Designing a minibinder against a cysteine-rich VLP domain protein

The target is a cysteine-rich VLP domain-containing protein from Eubacteriales: MTKPICKRCLLRELDGTYFQSIYEYIQNLPEELKADPETYAARLAKCRACDHLVNGMCELCGCFVEVRAAKKKQRCAQSAEIW

The starting design is a 91-residue helical minibinder: SSYIEELKDMLLNPDEYEEEFKKIRKEVKEMSEEEKKERLEAIKDFIEMLREKIKEGELPKIAMLYVANLENAEPNMQIVLAIHLAKMLQQ

Predicted structure:
Amino acid sequence: MTKPICKRCLLRELDGTYFQSIYEYIQNLPEELKADPETYAARLAKCRACDHLVNGMCELCGCFVEVRAAKKKQRCAQSAEIW
Amino acid sequence: SSYIEELKDMLLNPDEYEEEFKKIRKEVKEMSEEEKKERLEAIKDFIEMLREKIKEGELPKIAMLYVANLENAEPNMQIVLAIHLAKMLQQ
């Protein structure tokens, strides 16, 4: 069950059935609360390049970035200027 | 159970728990190396306790996301996450 540390990995890049309900939650976010697809992809690309991303979680806020970035009103925990 | 709903809330609404998480990060950054070593040694037992709570239905299966990070994160992050989860379980 133990997997090596995956720096700069999203949950979708990790093997595990435990992540399916996260993906369903993101897909089913109400449109008014959800970042548009282009914004979401841009946010995730920045998280993927960030040294604080470990096993899908940002170590600064303890957030799975795939959830945080999907929410329209959220900003990067490091700096709102990043995304 | 309240633990199930609280853990789901942390997972889905992480911004509401961010300030507490940052406080814990600061506390761990200021810990002596001796205290960090003691906490790291205790993490294996903490992981087994979490697995038992998930098996017993006291925590939802989605909590395995946190267990995976406890097993595989860098040492300071392991300690931060363990403290964060332990505080939630003590509510």

The site combines a helical face, bearing target L11, Y18, I22 and Y25, with a loop that includes target M57 to F64. Binder helix 1 lies along this loop and reaches target R68, K71 and Q74. Helix 3 covers the hydrophobic patch around target F64, and helix 4 meets target M57 and E59.

Nothing here is measured: all structures and effects on binding are computed predictions. Each candidate mutates the baseline, meaning the best binder so far.

1. L11E, N69H and L81F alter a binder leucine touching target I22 and F64, and two residues touching target M57. The candidate ranks worse than the starting baseline. Binder E11 hydrogen-bonds to target Y18 but leaves I22, H69 adds target V54 and N55, and F81 has no stable contact. A charge beside the hydrophobic patch may be costly, though the three effects cannot be separated.

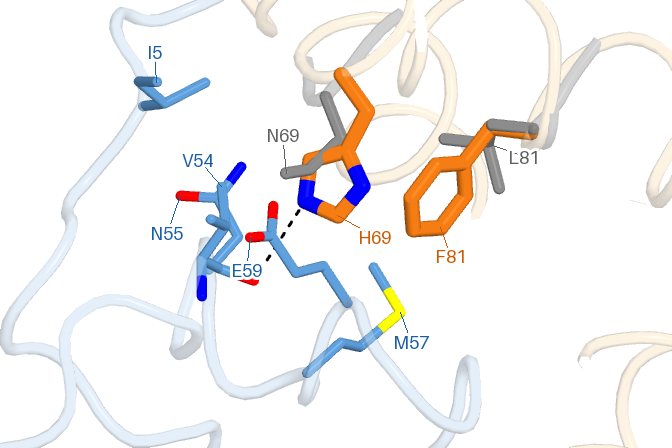
N69H and L81F near target V54, N55 and M57, with the old binder overlaid on the new pose (old side chains gray, new orange, target blue). The close-ups each come from a single predicted structure, whose polar contacts are dashed; the text goes by what most predictions agree on, which may be fewer bonds.

2. D15L, F21L and R51V come together. Binder D15 hydrogen-bonds to target Q74, F21 lies over target L60, C61 and G62, and R51 has no regular partner. This ranks far worse, with no reliable binding pose. Losing the aromatic ring or the hydrogen bond could be responsible.

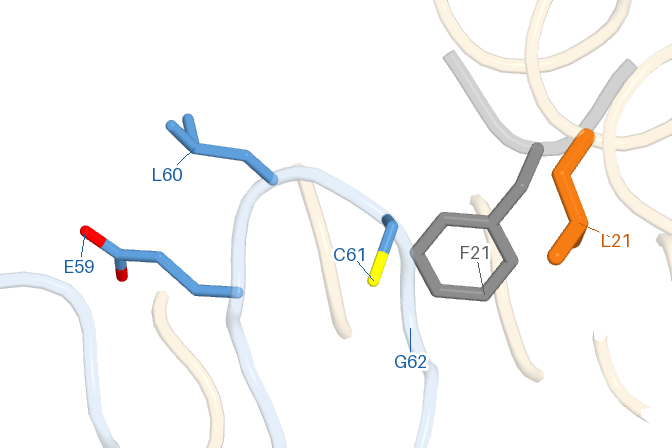
F21L beside target E59, L60, C61 and G62.

3. R25I replaces an arginine that hydrogen-bonds to the backbone of target E59 and leans on L60. The ranking hardly moves, and the baseline stays. Isoleucine only grazes those residues, suggesting that the hydrogen bond is dispensable.

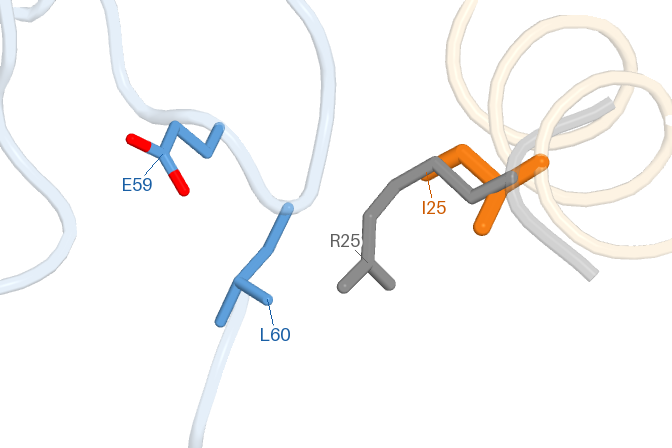
R25I beside target E59 and L60.

4. L12I, D15Y and L65F involve two helices. Binder L12 touches target Y25 and makes a backbone hydrogen bond with K71, D15 bonds to target Q74, and L65 sits among target L11, Y18, I22 and F64. The result ranks worse. Both hydrogen bonds disappear, while binder F65 trades target L11 for S21. Either the lost bonds or the bulkier ring might explain the decline.

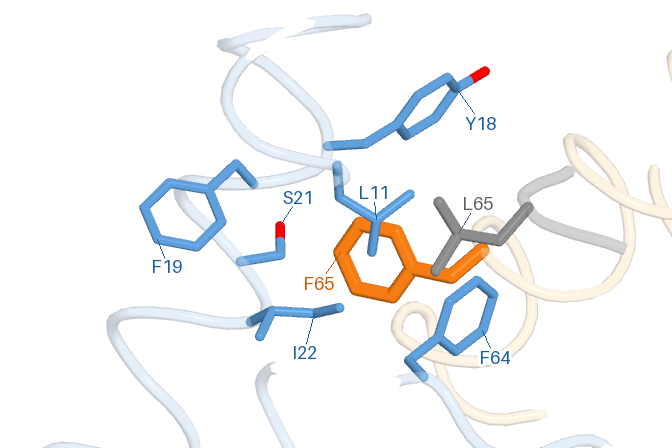
L65F among target L11, Y18, S21, I22 and F64.

5. L11H, F21V and E71Q change the binder leucine beside target I22 and F64, the ring over target L60 to G62, and a glutamate without a lasting contact. The candidate ranks far worse and cannot be placed confidently on the target. As in candidate 2, binder F21 is a suspect, but it does not change alone.

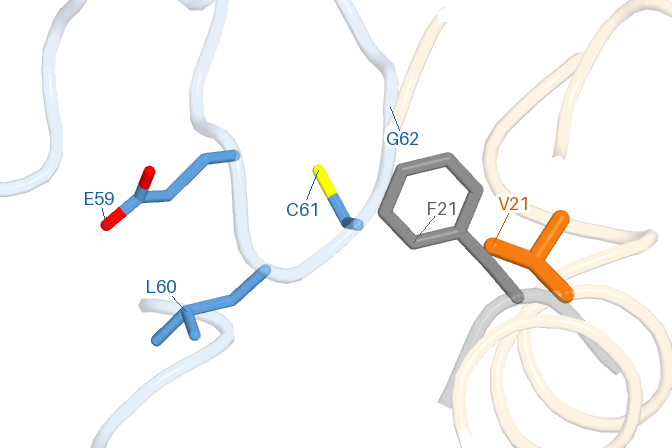
F21V beside target E59, L60, C61 and G62.

6. E18I replaces a glutamate that touches target C61 and forms a salt bridge with target R68. It ranks worse. Isoleucine contacts target C61 and C63, but the extra nonpolar contact apparently cannot make up for the charge pair.

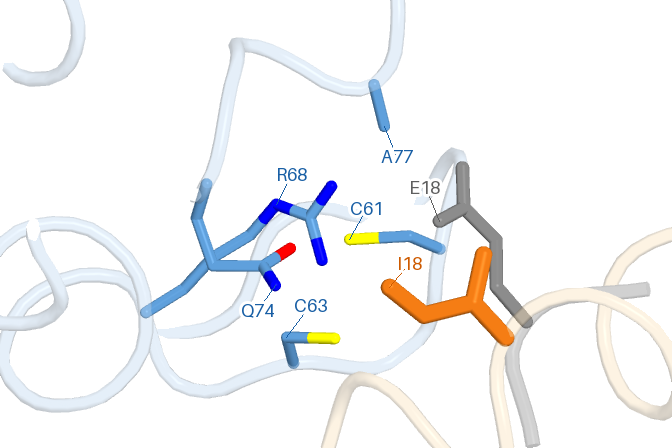
E18I near target C61, C63 and R68.

7. Y66D swaps out a tyrosine resting against target M57 and F64. This single mutation ranks far worse, leaving no dependable pose. Aspartate probably fails to cover these hydrophobic side chains, and its charge is costly to bury.

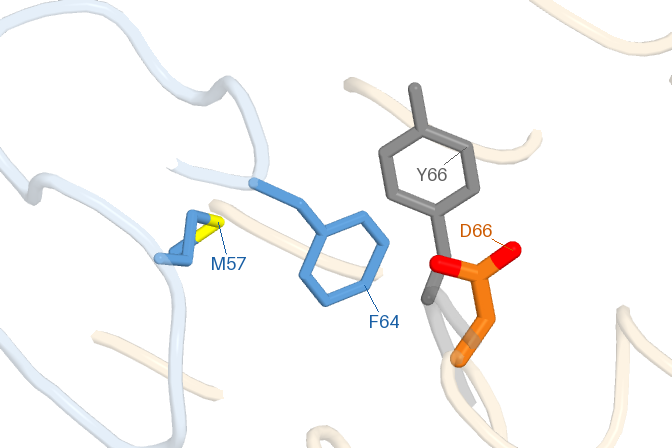
Y66D beside target M57 and F64.

8. M10K changes a helix 1 methionine with no persistent target contact. The candidate ranks better and becomes the baseline. The lysine has no steady partner either, but binder L12 gains target I22, N13 bonds to target Y25, and P14 reaches target G62. Meanwhile, binder L11 leaves target F64, and binder L12 loses its backbone bond with target K71. The benefit seems indirect, perhaps a small resettling of helix 1.

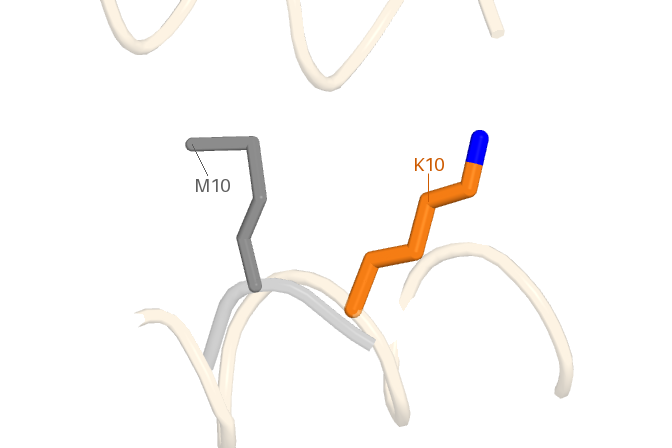
M10K, with no target residue close enough to draw.

9. K61D reverses the charge of a residue that only brushes target Y18. It ranks level with the new baseline and is not kept. Aspartate makes fuller contact with that tyrosine, and binder K8 bonds to target S21, without evident benefit.

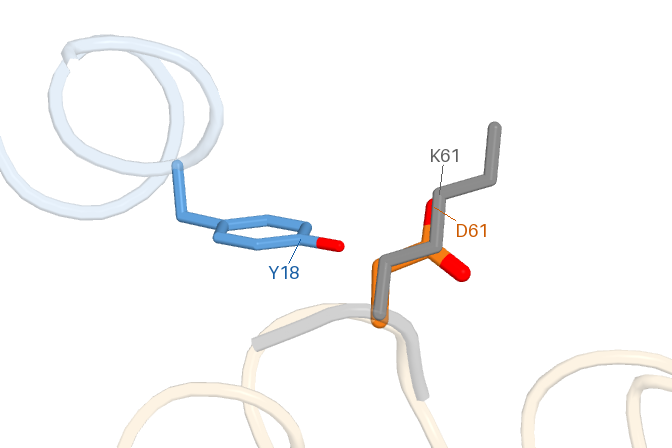
K61D beside target Y18.

10. P14A, E18K and M77K all face the target loop. Binder P14 touches target G62 and C63, E18 meets target C61 and R68, and M77 touches target E59. The combination ranks worse. Binder A14 retains target C63 and K77 forms a salt bridge with target E59, but K18 puts a positive charge near target R68. That repulsion plausibly outweighs any gains, consistent with candidate 6.

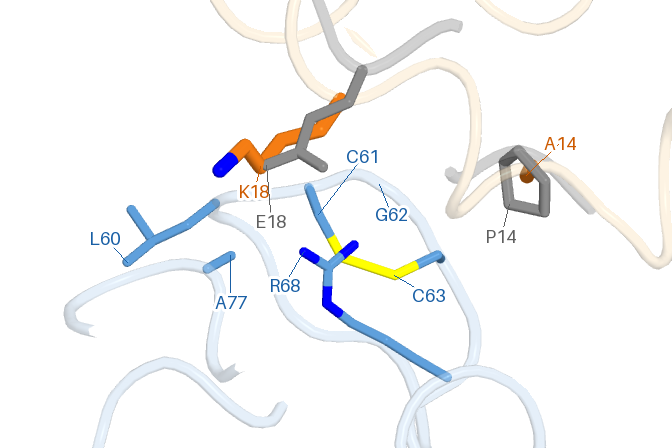
E18K and P14A near target C61, G62, C63, R68 and A77.

11. E18D, R25K and R51L alter the binder's partner for target R68, its arginine at target E59 and L60, and an arginine skimming target M1. The ranking is far worse, and the pose shifts. Binder D18 keeps the salt bridge but loses target C61, K25 bonds to the backbone of target L60, and L51 meets target I5. The shorter acid or the new hydrophobic contact may draw the binder out of place.

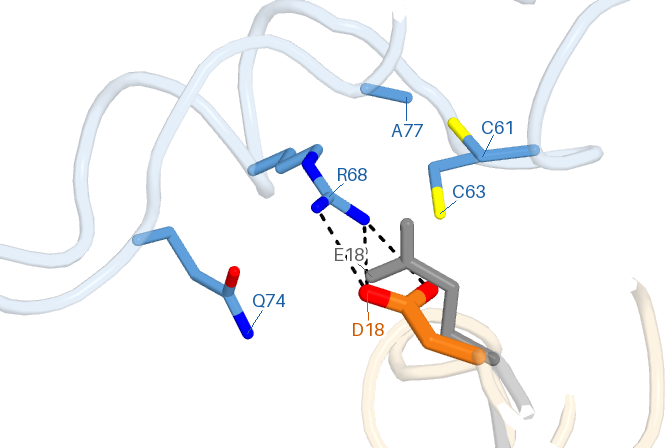
E18D near target C61, C63 and R68.

12. L81Q makes a residue touching target M57 polar. The rank is essentially unchanged, so the baseline stands. Glutamine keeps that contact, suggesting that leucine is not required, and new hydrogen bonds elsewhere bring no clear advantage.

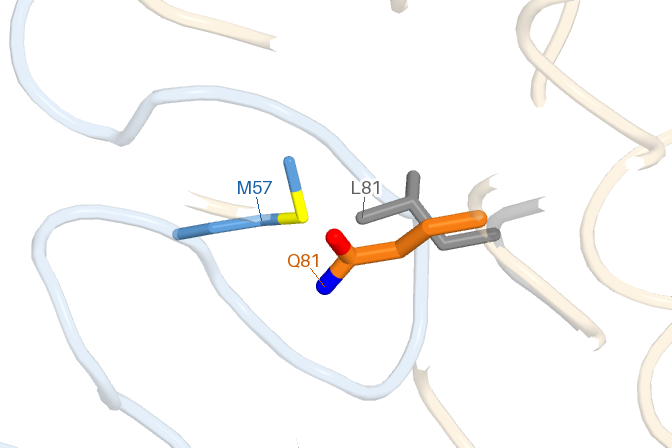
L81Q beside target M57.

13. K61I puts a hydrophobic residue in place of the lysine brushing target Y18. It ranks about the same and is not carried forward. Isoleucine settles against the ring as aspartate does, so this position seems fairly indifferent to chemistry.

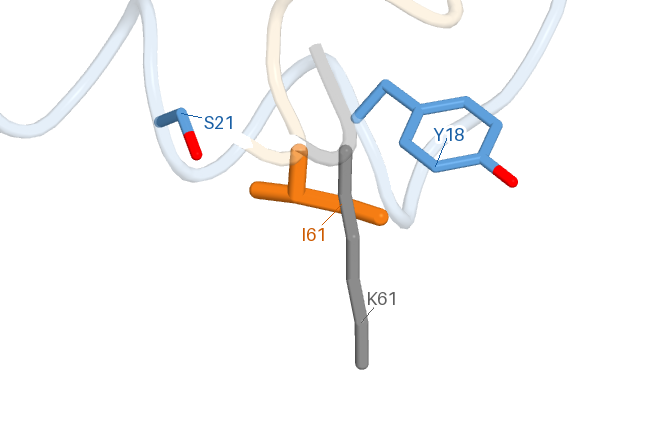
K61I near target Y18 and S21.

14. L12M, F21M and E71R change residues that touch, respectively, target I22 and Y25, target L60 to G62, and target T2. This candidate ranks far worse, with a displaced pose. Binder M12 keeps its partners and R71 bonds to target T2, but M21 holds only target G62. Binder E18 and R25 also lose loop contacts, which suggests that the phenylalanine helps seat helix 1.

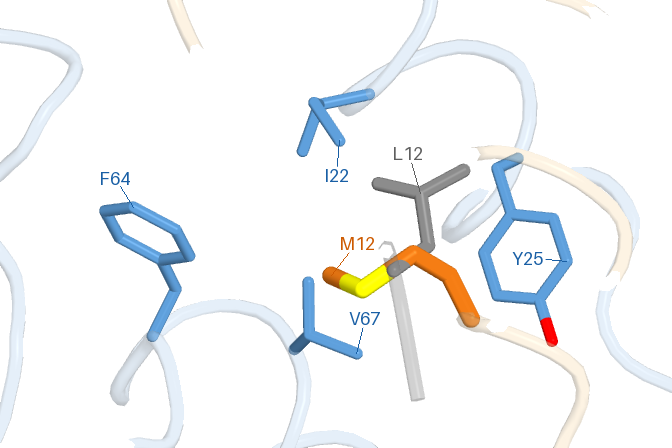
L12M near target I22, Y25, F64 and V67.

15. E6R, P14A and I24L all lie in helix 1, and only the proline has steady contacts, with target G62 and C63. The candidate ranks better, and all three mutations enter the baseline. Alanine keeps target C63, and binder D15 gains contact with target R68. Removing proline may let the backbone adjust, but P14A also appears in the worse-ranked candidate 10, and no mutation here can be credited alone.

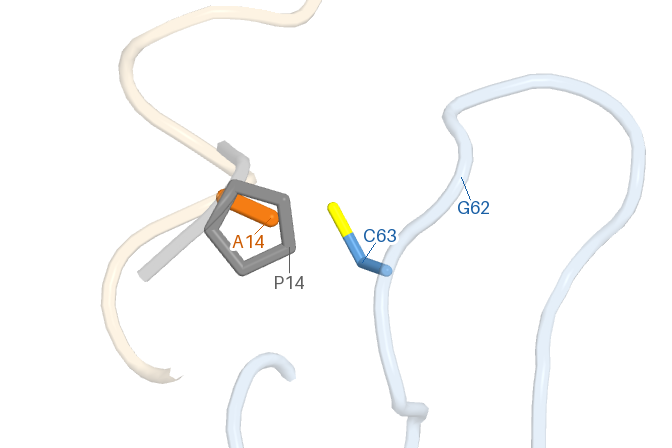
P14A beside target G62 and C63.

16. A14N, L65M and A68D replace the alanine on target C63, the leucine among target L11, Y18, I22 and F64, and an alanine just reaching target N55. Together they rank worse. Binder N14 bonds to the backbone of target G62, M65 loses target I22, and D68 only grazes target K3 and Y18. Binder D15 also sits less closely against target R68 and Q74. A poorer fit on either helix could account for the result.

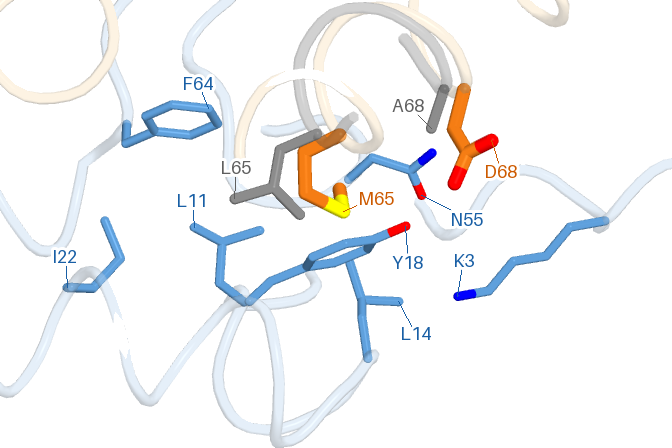
L65M and A68D near target K3, Y18, I22, N55 and F64.

The best design is candidate 15, which carries E6R, M10K, P14A and I24L. It ranks far better than the start and has a confidently predicted interface: SSYIERLKDKLLNADEYEEEFKKLRKEVKEMSEEEKKERLEAIKDFIEMLREKIKEGELPKIAMLYVANLENAEPNMQIVLAIHLAKMLQQ

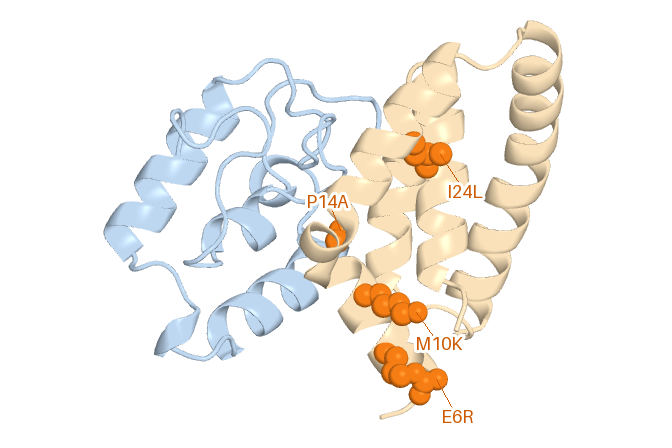
The final complex, with the target pale blue, the binder pale orange and the side chains that differ from the start as orange spheres.

The predictions favor a binder that covers this target's hydrophobic surface and pairs an acid with target R68. Single mutations support binder Y66, an aromatic ring on target M57 and F64, and binder E18, a glutamate reaching both target C61 and R68. Combined mutations suggest, less directly, keeping the ring of binder F21 over target L60 to G62, leucine at binder 65 in the hydrophobic patch, and aspartate at binder 15 beside target Q74.

Binder positions 25, 61 and 81 tolerate the single substitutions tried. The predicted gains come from helix 1, with lysine at 10 and the combination of R6, A14 and L24, while the main contact residues stay intact. The predictions argue against aspartate at binder 66, a nonpolar or positive residue at 18, and probably a smaller, nonaromatic side chain at 21.